A protein surface that mixes exposed hydrocarbon with charged side chains poses an awkward problem, because a partner has to cover the greasy parts without stranding a charge away from water. The site on this target, a DUF6686 family protein from Catalimonadaceae, was such a surface, made of a helix near the C-terminus and a short strand with its flanking loops near the N-terminus. No binding measurements entered this account, and every structure and effect was predicted.

The target sequence was: MSQQENTILCESENGLVSILNSGIAYKLHFKGIVLILTSQQLHALKNYLEKLNPETWFATPHEELAFIYFTPLCADYLMSRDDLKELHQLLLETTAMVKVHQRLFFKNEKTRIN

The starting design, a helical minibinder of 73 residues, was: MSEEEKRIAELAKQQFEELKANKEKFLRFTPFERKVLRKRIKADIKDVEKFGRPSSLNRLKMIAEALEKILNQ

In silico complex, binder last:
Amino acid sequence: MSQQENTILCESENGLVSILNSGIAYKLHFKGIVLILTSQQLHALKNYLEKLNPETWFATPHEELAFIYFTPLCADYLMSRDDLKELHQLLLETTAMVKVHQRLFFKNEKTRIN
Amino acid sequence: MSEEEKRIAELAKQQFEELKANKEKFLRFTPFERKVLRKRIKADIKDVEKFGRPSSLNRLKMIAEALEKILNQ
């Protein structure tokens, strides 16, 4: 329905996160990538990006693009250093807003959201 | 106002209206549960302060201020 599709949680220059089914899932758009993720997957992806060492994937400081395996997603994506920075910042905001949303708009404060 | 600031204000307004619609749920929290909620929101703000854009931090602060007004009723 339009409520779920228009319920934007966070935006960035090339990214958008929307709330689905009152927080059962979240739709992440980022530069042509579209994923439907749980809050646990969002947190796992954020944590992965925090621990990610660019020297593992980019051969030199000047290399513009790298094909990076995202363990929490079991997928490879072609990313620039700027893409990683933007996505990480979006996920930091998203996970913070997910926590806020879960605390403020949950049906039952102790019940997990399916 | 920049385009980014306009977008952030719109998102904050949307979330503020959702917060007001759920006011009765917060009124059912005990004082201790309200204290815990405040602490966790402040911790989320500190996390964003370390890494986030100033505009994103401002949006979270606006939402936190609205929450404080609701919790202090």
């Amino acid at each position: 329905m339009s409520q779920q599709e228009n319920t934007i949680l966070c935006e960035s220059e090339n990214g958008l996160v929307s709330i689905l089914n009152s927080g059962i899932a979240y739709k992440l758009h980022f530069k042509g990538i579209v994923l439907i993720l749980t809050s646990q997957q969002l947190h796992a992806l954020k944590n992965y990006l925090e621990k990610l060492n660019p020297e593992t994937w980019f051969a030199t400081p000047h290399e513009e693009l790298a094909f990076i395996y995202f363990t929490p997603l079991c997928a490879d994506y072609l990313m620039s250093r700027d893409d990683l920075k933007e996505l990480h910042q979006l996920l930091l905001e998203t996970t913070a807003m997910v926590k806020v949303h879960q605390r403020l708009f949950f049906k039952n404060e102790k019940t997990r959201i399916n | 106002m920049s385009e980014e600031e306009k977008r952030i204000a719109e998102l904050a307004k949307q979330q503020f209206e959702e917060l007001k619609a759920n006011k009765e749920k917060f009124l059912r929290f005990t004082p201790f549960e309200r204290k815990v909620l405040r602490k966790r929101i402040k911790a989320d703000i500190k996390d964003v302060e370390k890494f986030g854009r100033p505009s994103s931090l401002n949006r979270l602060k606006m939402i936190a201020e609205a929450l404080e007004k609701i919790l202090n009723q």

Each mutant was made from the best design so far, the template, and compared with it.

The first mutant, N22G/F51I, changed Asn22 in the binder's first helix and Phe51 in its second. Neither had contacts that could be assigned, since the starting design had no reliable placement on the target. Predicted affinity decreased. The mutant could not be placed with confidence either, so contacts offered no explanation, although glycine may have loosened the first helix.

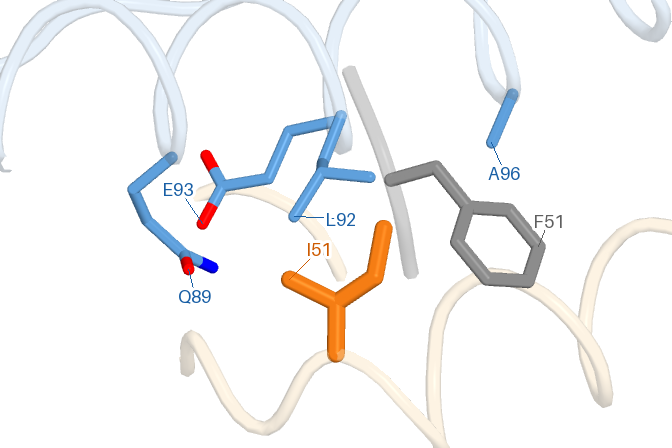
F51I is shown near target Gln89, Leu92, Glu93 and Ala96, with the old binder laid onto the new pose, the old side chain gray, the new one orange and target residues blue. In every panel, a dashed line is a polar contact in that particular model; the text follows the consensus of the predictions, so the two can differ.

V48M/F51I, again made from the starting design, paired the same isoleucine with a change at Val48, about one turn earlier in the second helix. Predicted affinity increased, and this mutant became the template. The binder now had a defined position, with Met48 against target Met97, while Ile51 lay against target Leu92 and hydrogen-bonded through its backbone to target Gln89. A long, flexible methionine plausibly reached hydrophobic surface that valine could not, but neither mutation was tested alone.

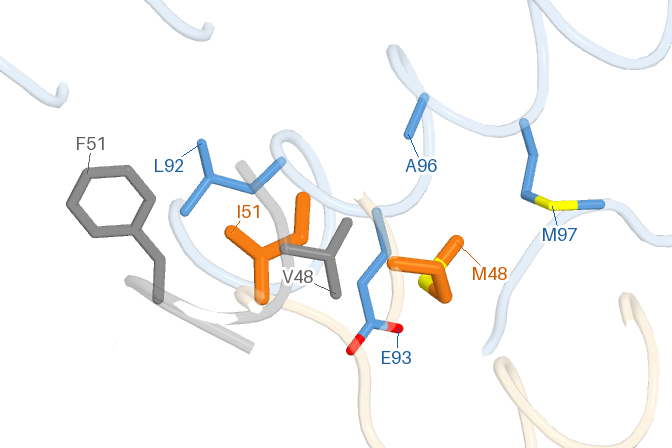
V48M and F51I are shown with target Leu92, Glu93, Ala96 and Met97.

In the third helix, R59Q replaced an arginine that rested on target Leu9 and hydrogen-bonded to the backbone of target Ile8 and Leu9. Predicted affinity was essentially unchanged, and the template kept its arginine. The glutamine only grazed target Leu9 and Met97. Apparently the arginine's hydrogen bonds brought little net benefit, as can happen where water is a ready substitute.

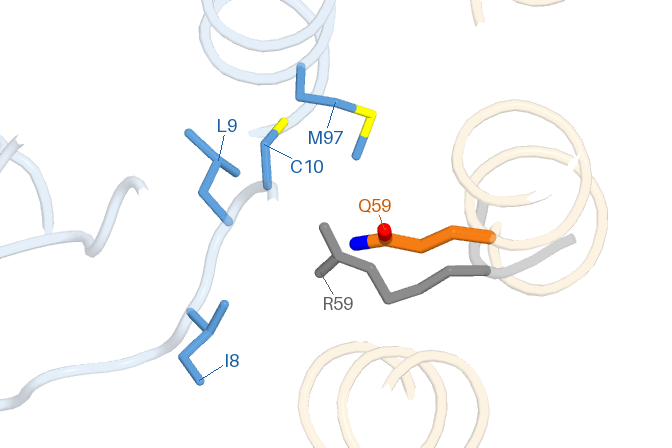
R59Q is shown with target Ile8, Leu9, Cys10 and Met97.

E18Y put an aromatic ring in the first helix, where Glu18 lay against target Phe105. The exchange made no appreciable difference to predicted affinity and was not retained. Tyr18 met the same phenylalanine, which suggested that the glutamate's methylene groups already supplied what packing was useful there.

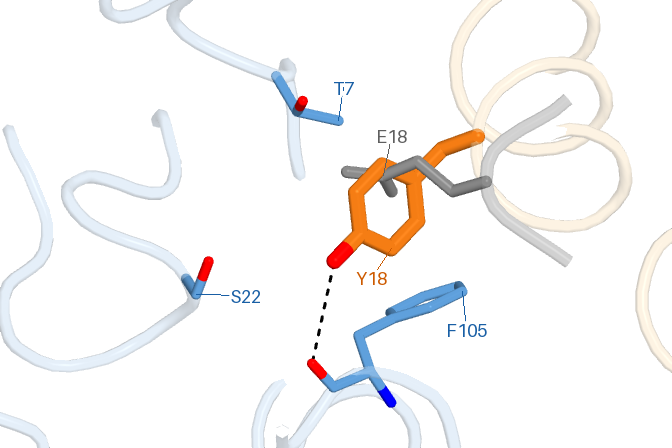
E18Y is shown with target Thr7, Ser22 and Phe105.

L11Q/L19K exchanged two leucines of the first helix, Leu11, which touched target Ile8, and Leu19, which touched target Leu104 and Phe105. Predicted affinity fell, and the leucines stayed. The mutant no longer docked in a trustworthy way. An amide and a charged amine were probably poor covers for these nonpolar patches, though the share of each mutation was unknown.

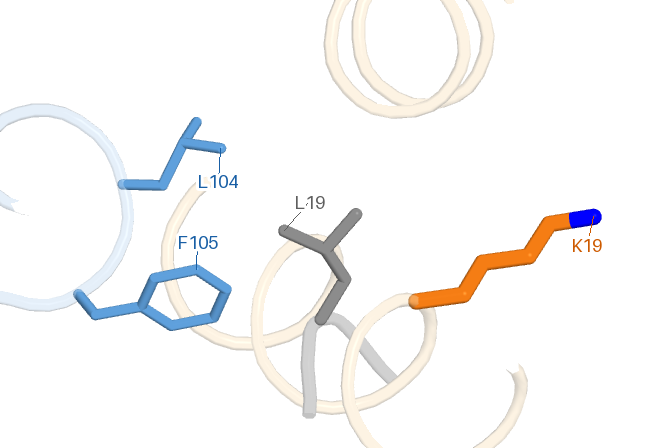
L19K is shown with target Leu104 and Phe105, the mutant laid onto the template's pose.

D44E added one methylene to Asp44 in the second helix, a residue that sat against target Val100 and formed a salt bridge with target Arg103. The result was a decrease in predicted affinity. Although the charge was conserved, the binder's position became uncertain. The likely lesson was one of reach, with the shorter acid fitting beside the valine while presenting its carboxylate to the arginine.

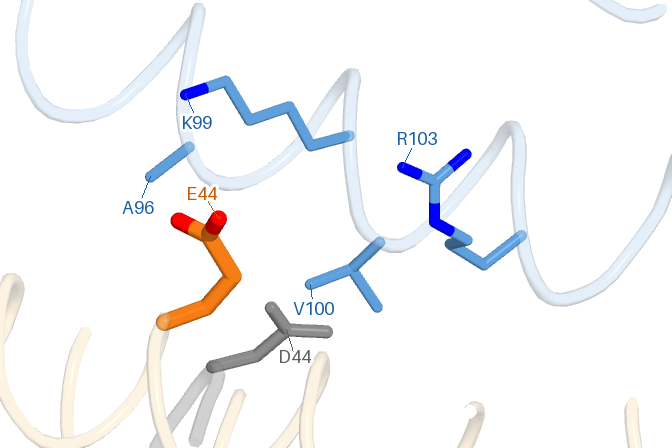
D44E is shown with target Ala96, Lys99, Val100 and Arg103.

R59W returned to the binder arginine that bonded to the backbone of target Ile8 and Leu9. Predicted affinity decreased, and no dependable arrangement of the complex remained. Since glutamine had given up the same hydrogen bonds without penalty, the bulk of the rigid indole was a likelier cause than the loss of the arginine.

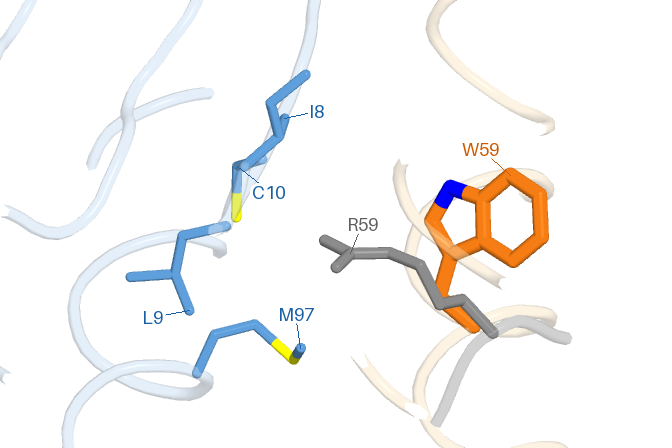
R59W is shown with target Ile8, Leu9, Cys10 and Met97.

E17D/R40L combined a change at Glu17, a first-helix residue with no persistent target contact, with one at Arg40 in the second helix, which pressed against target Arg103, positive charge beside positive charge. Predicted affinity rose, and both mutations were carried forward. Leu40 still lay along the target arginine, while Asp17 stayed out of the interface. Relief of repulsion with the packing preserved was the natural reading, although a contribution from Asp17 could not be excluded.

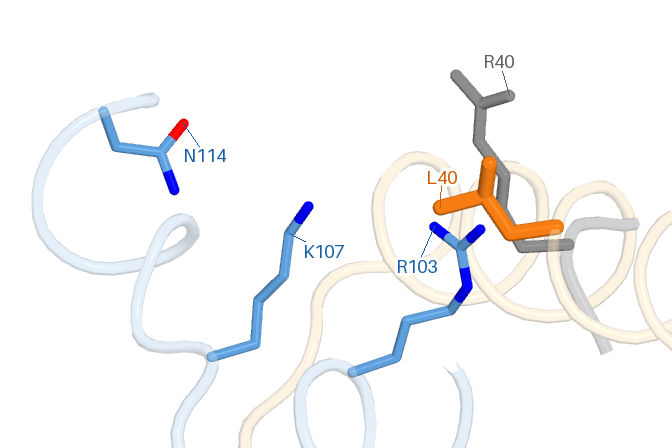
R40L is shown with target Arg103, Lys107 and Asn114.

Q15I altered a first-helix glutamine that only brushed target Ile8, Leu9 and Met97. Predicted affinity held about level, so the template stood. Ile15 found no regular partner. Elsewhere, binder Arg59 gained contacts with target Met97 and the backbone of target Ile8, while binder Arg7 and Leu11 lost their packing against target Glu11 and Ile8, respectively. These shifts may simply have cancelled.

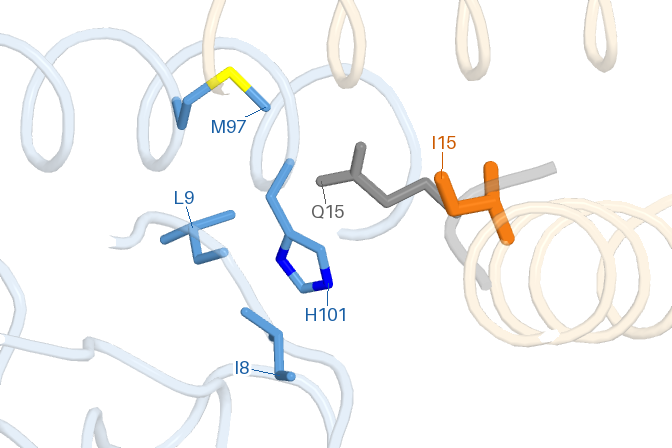
Q15I is shown with target Ile8, Leu9, Met97 and His101.

F29M lay in the loop after the binder's first helix, where Phe29 leaned on target Lys110. An increase in predicted affinity made this the new template. Met29 had no lasting contact with the target, but binder Arg53, far from the mutation, now packed against target Glu93. Releasing a peripheral contact may have let the binder settle differently, though the local contacts did not explain the gain.

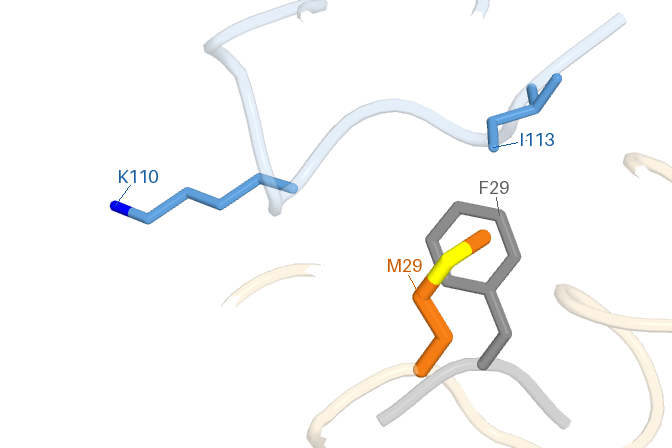
F29M is shown with target Lys110 and Ile113.

Back in the first helix, Q14K replaced a glutamine that hydrogen-bonded to the backbone of target Ile8. Predicted affinity went down. The lysine did not engage the target, and a salt bridge between binder Asp44 and target Lys99 also disappeared. The neutral amide, able both to donate and to accept hydrogen bonds, seemed better suited to this stretch of backbone and may have helped keep the binder in register.

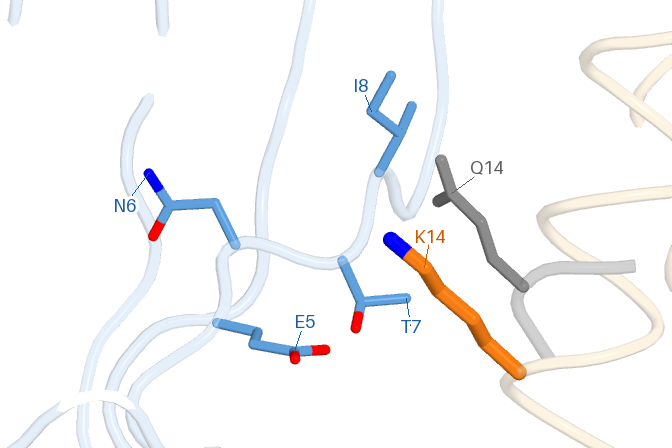
Q14K is shown with target Glu5, Asn6, Thr7 and Ile8.

L40Q/R59F changed the leucine lying along target Arg103 and the arginine that, in this template, bonded to the backbone of target Leu9. Together they decreased predicted affinity. Gln40 still touched target Arg103 and Phe59 reached target Met97; binder Ser56 gained contact with target Glu93, but binder Ile41 lost target Leu104. The result echoed that for tryptophan, hinting that position 59 accommodated aromatic rings poorly, although the more polar residue at 40 could also have been responsible.

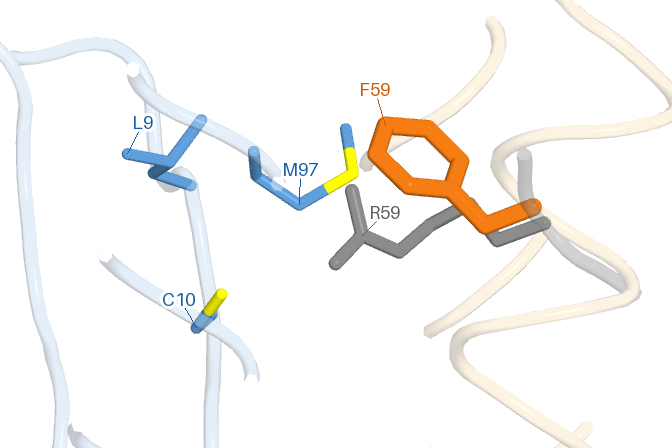
R59F is shown with target Leu9, Cys10 and Met97.

Q15N/L19S shortened two side chains a turn apart in the first helix. Gln15 had been skimming target Ile8 and Leu9, and Leu19 had been resting on target Phe105. Predicted affinity decreased sharply, and the binder lost its defined position. As in the mutant containing L19K, a polar residue at 19 accompanied the loss of docking, which pointed to a need for hydrocarbon there, though both mutants carried a second change.

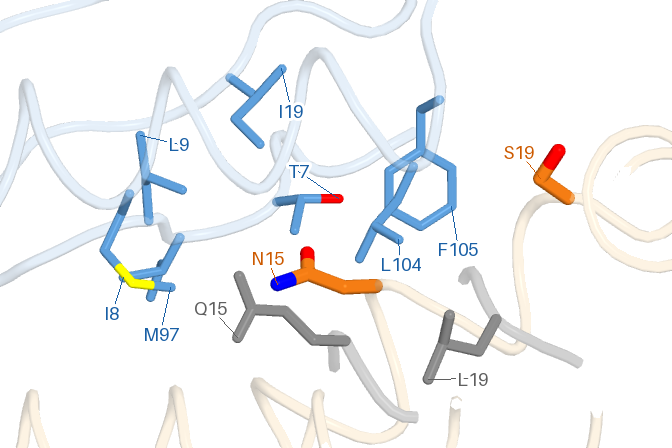
Binder mutations Q15N and L19S are shown with target residues including Ile8, Leu9, Leu104 and Phe105.

Q15I/L19I changed the same pair, the glutamine near target Ile8 and Leu9 and the leucine on target Phe105. This time predicted affinity increased, and both isoleucines entered the template. Each packed against target Phe105. Binder Ser56 also met target Glu93 and binder Arg59 bonded to the backbone of target Ile8, while binder Ile41 lost target Leu104. Q15I alone had been neutral in an earlier template, so the gain may have come from L19I or from the two branched side chains forming a joint seat for the ring.

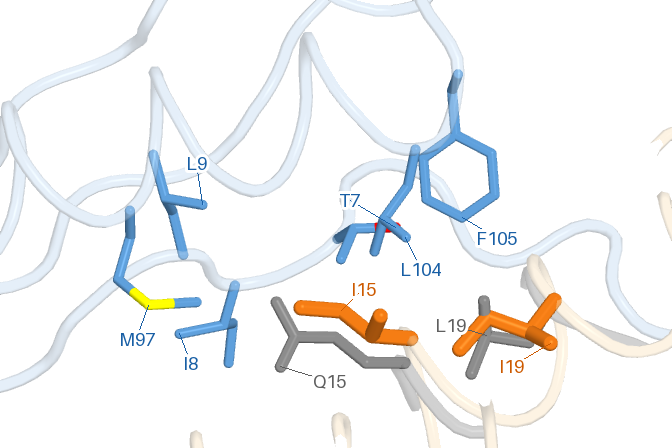
Q15I and L19I are shown with target Thr7, Ile8, Leu9, Met97, Leu104 and Phe105.

L11R/I15A replaced binder Leu11, which touched target Ile8, and the new Ile15 on target Phe105. Predicted affinity dropped. Arg11 formed a salt bridge with target Glu11, but Ala15 made no consistent contact. The interface also rearranged: binder Leu37 and Ile41 took over from Leu67 on target Leu104, binder Glu18 lost its hydrogen bond to target His101, and binder Asp44 lost its packing on target Arg103. A new ion pair apparently could not repay the lost hydrophobic packing and these wider shifts.

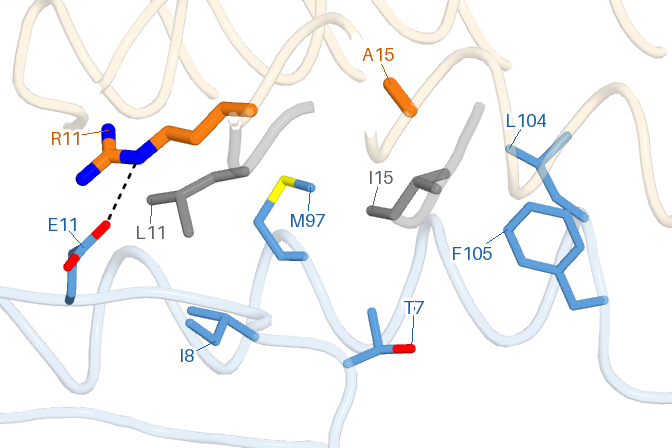
L11R and I15A are shown with target residues including Ile8, Glu11, Leu104 and Phe105.

A66G removed the methyl group of Ala66, a third-helix residue with no sustained contact with the target. Predicted affinity increased, and the mutation was kept. Gly66 also stayed clear of the target, and the only new contact was between binder Leu11 and target Glu11. Glycine usually destabilizes a helix, and the contacts gave no clear reason for this result.

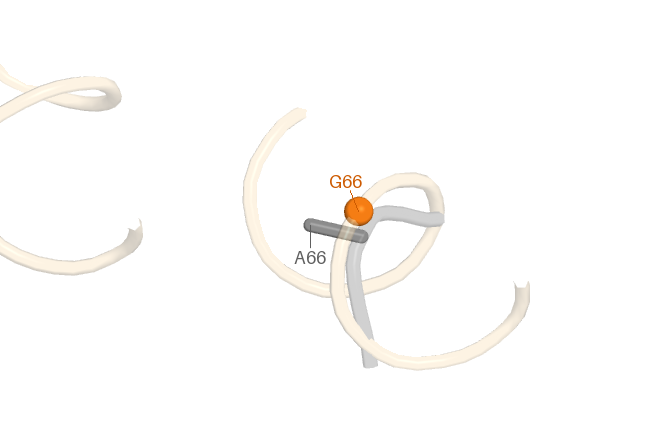
A66G is shown with no target residue near enough to be drawn.

That mutant was the best design overall, with a predicted affinity far above that of the start and a confidently modelled interface. It carried Q15I/E17D/L19I/F29M/R40L/V48M/F51I/A66G.

Its sequence was: MSEEEKRIAELAKQIFDEIKANKEKFLRMTPFERKVLRKLIKADIKDMEKIGRPSSLNRLKMIAEGLEKILNQ

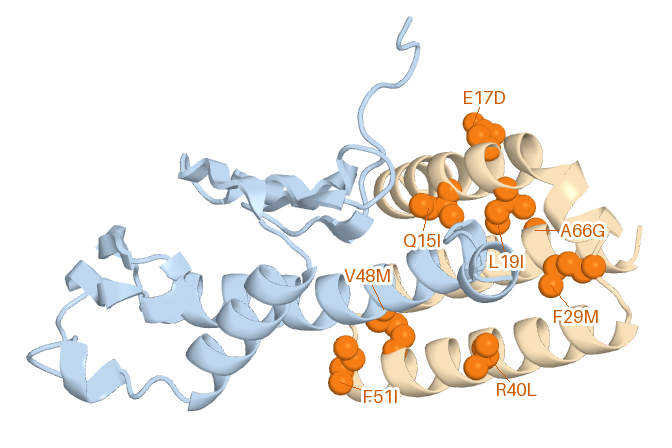
The whole final complex is shown with the target pale blue, the binder pale orange and the side chains that differ from the start as orange spheres.

Taken together, the predictions favored a binder that laid mostly aliphatic side chains along the target helix. At one end, binder Met48, Ile51 and Leu60 covered target Leu92, Met97 and Val100. At the other, binder Ile19, Asn22, Phe26 and Leu67 gathered around target Leu104 and Phe105. Isoleucine at binder position 15 was favored in company with Ile19, although in the final model it lay against target Thr7. Beside target Arg103, the preferred arrangement was an uncharged leucine at 40 and a short acid at 44.

Polar contacts bordered this strip. Binder Gln14 held the backbone of target Ile8, binder Glu18 bonded to target His101, and binder Arg7, Asp47 and Arg53 paired with target Glu11, Lys99 and Glu93, respectively, though those three binder positions were never mutated. Position 18 also tolerated tyrosine, and position 59 glutamine. The single changes to avoid, by these predictions, were lysine at 14, glutamate at 44 and tryptophan at 59. On the less direct evidence of double mutants, the predictions also disfavored polar replacements at 11, 19 and 40, alanine or asparagine at 15, glycine at 22 and phenylalanine at 59.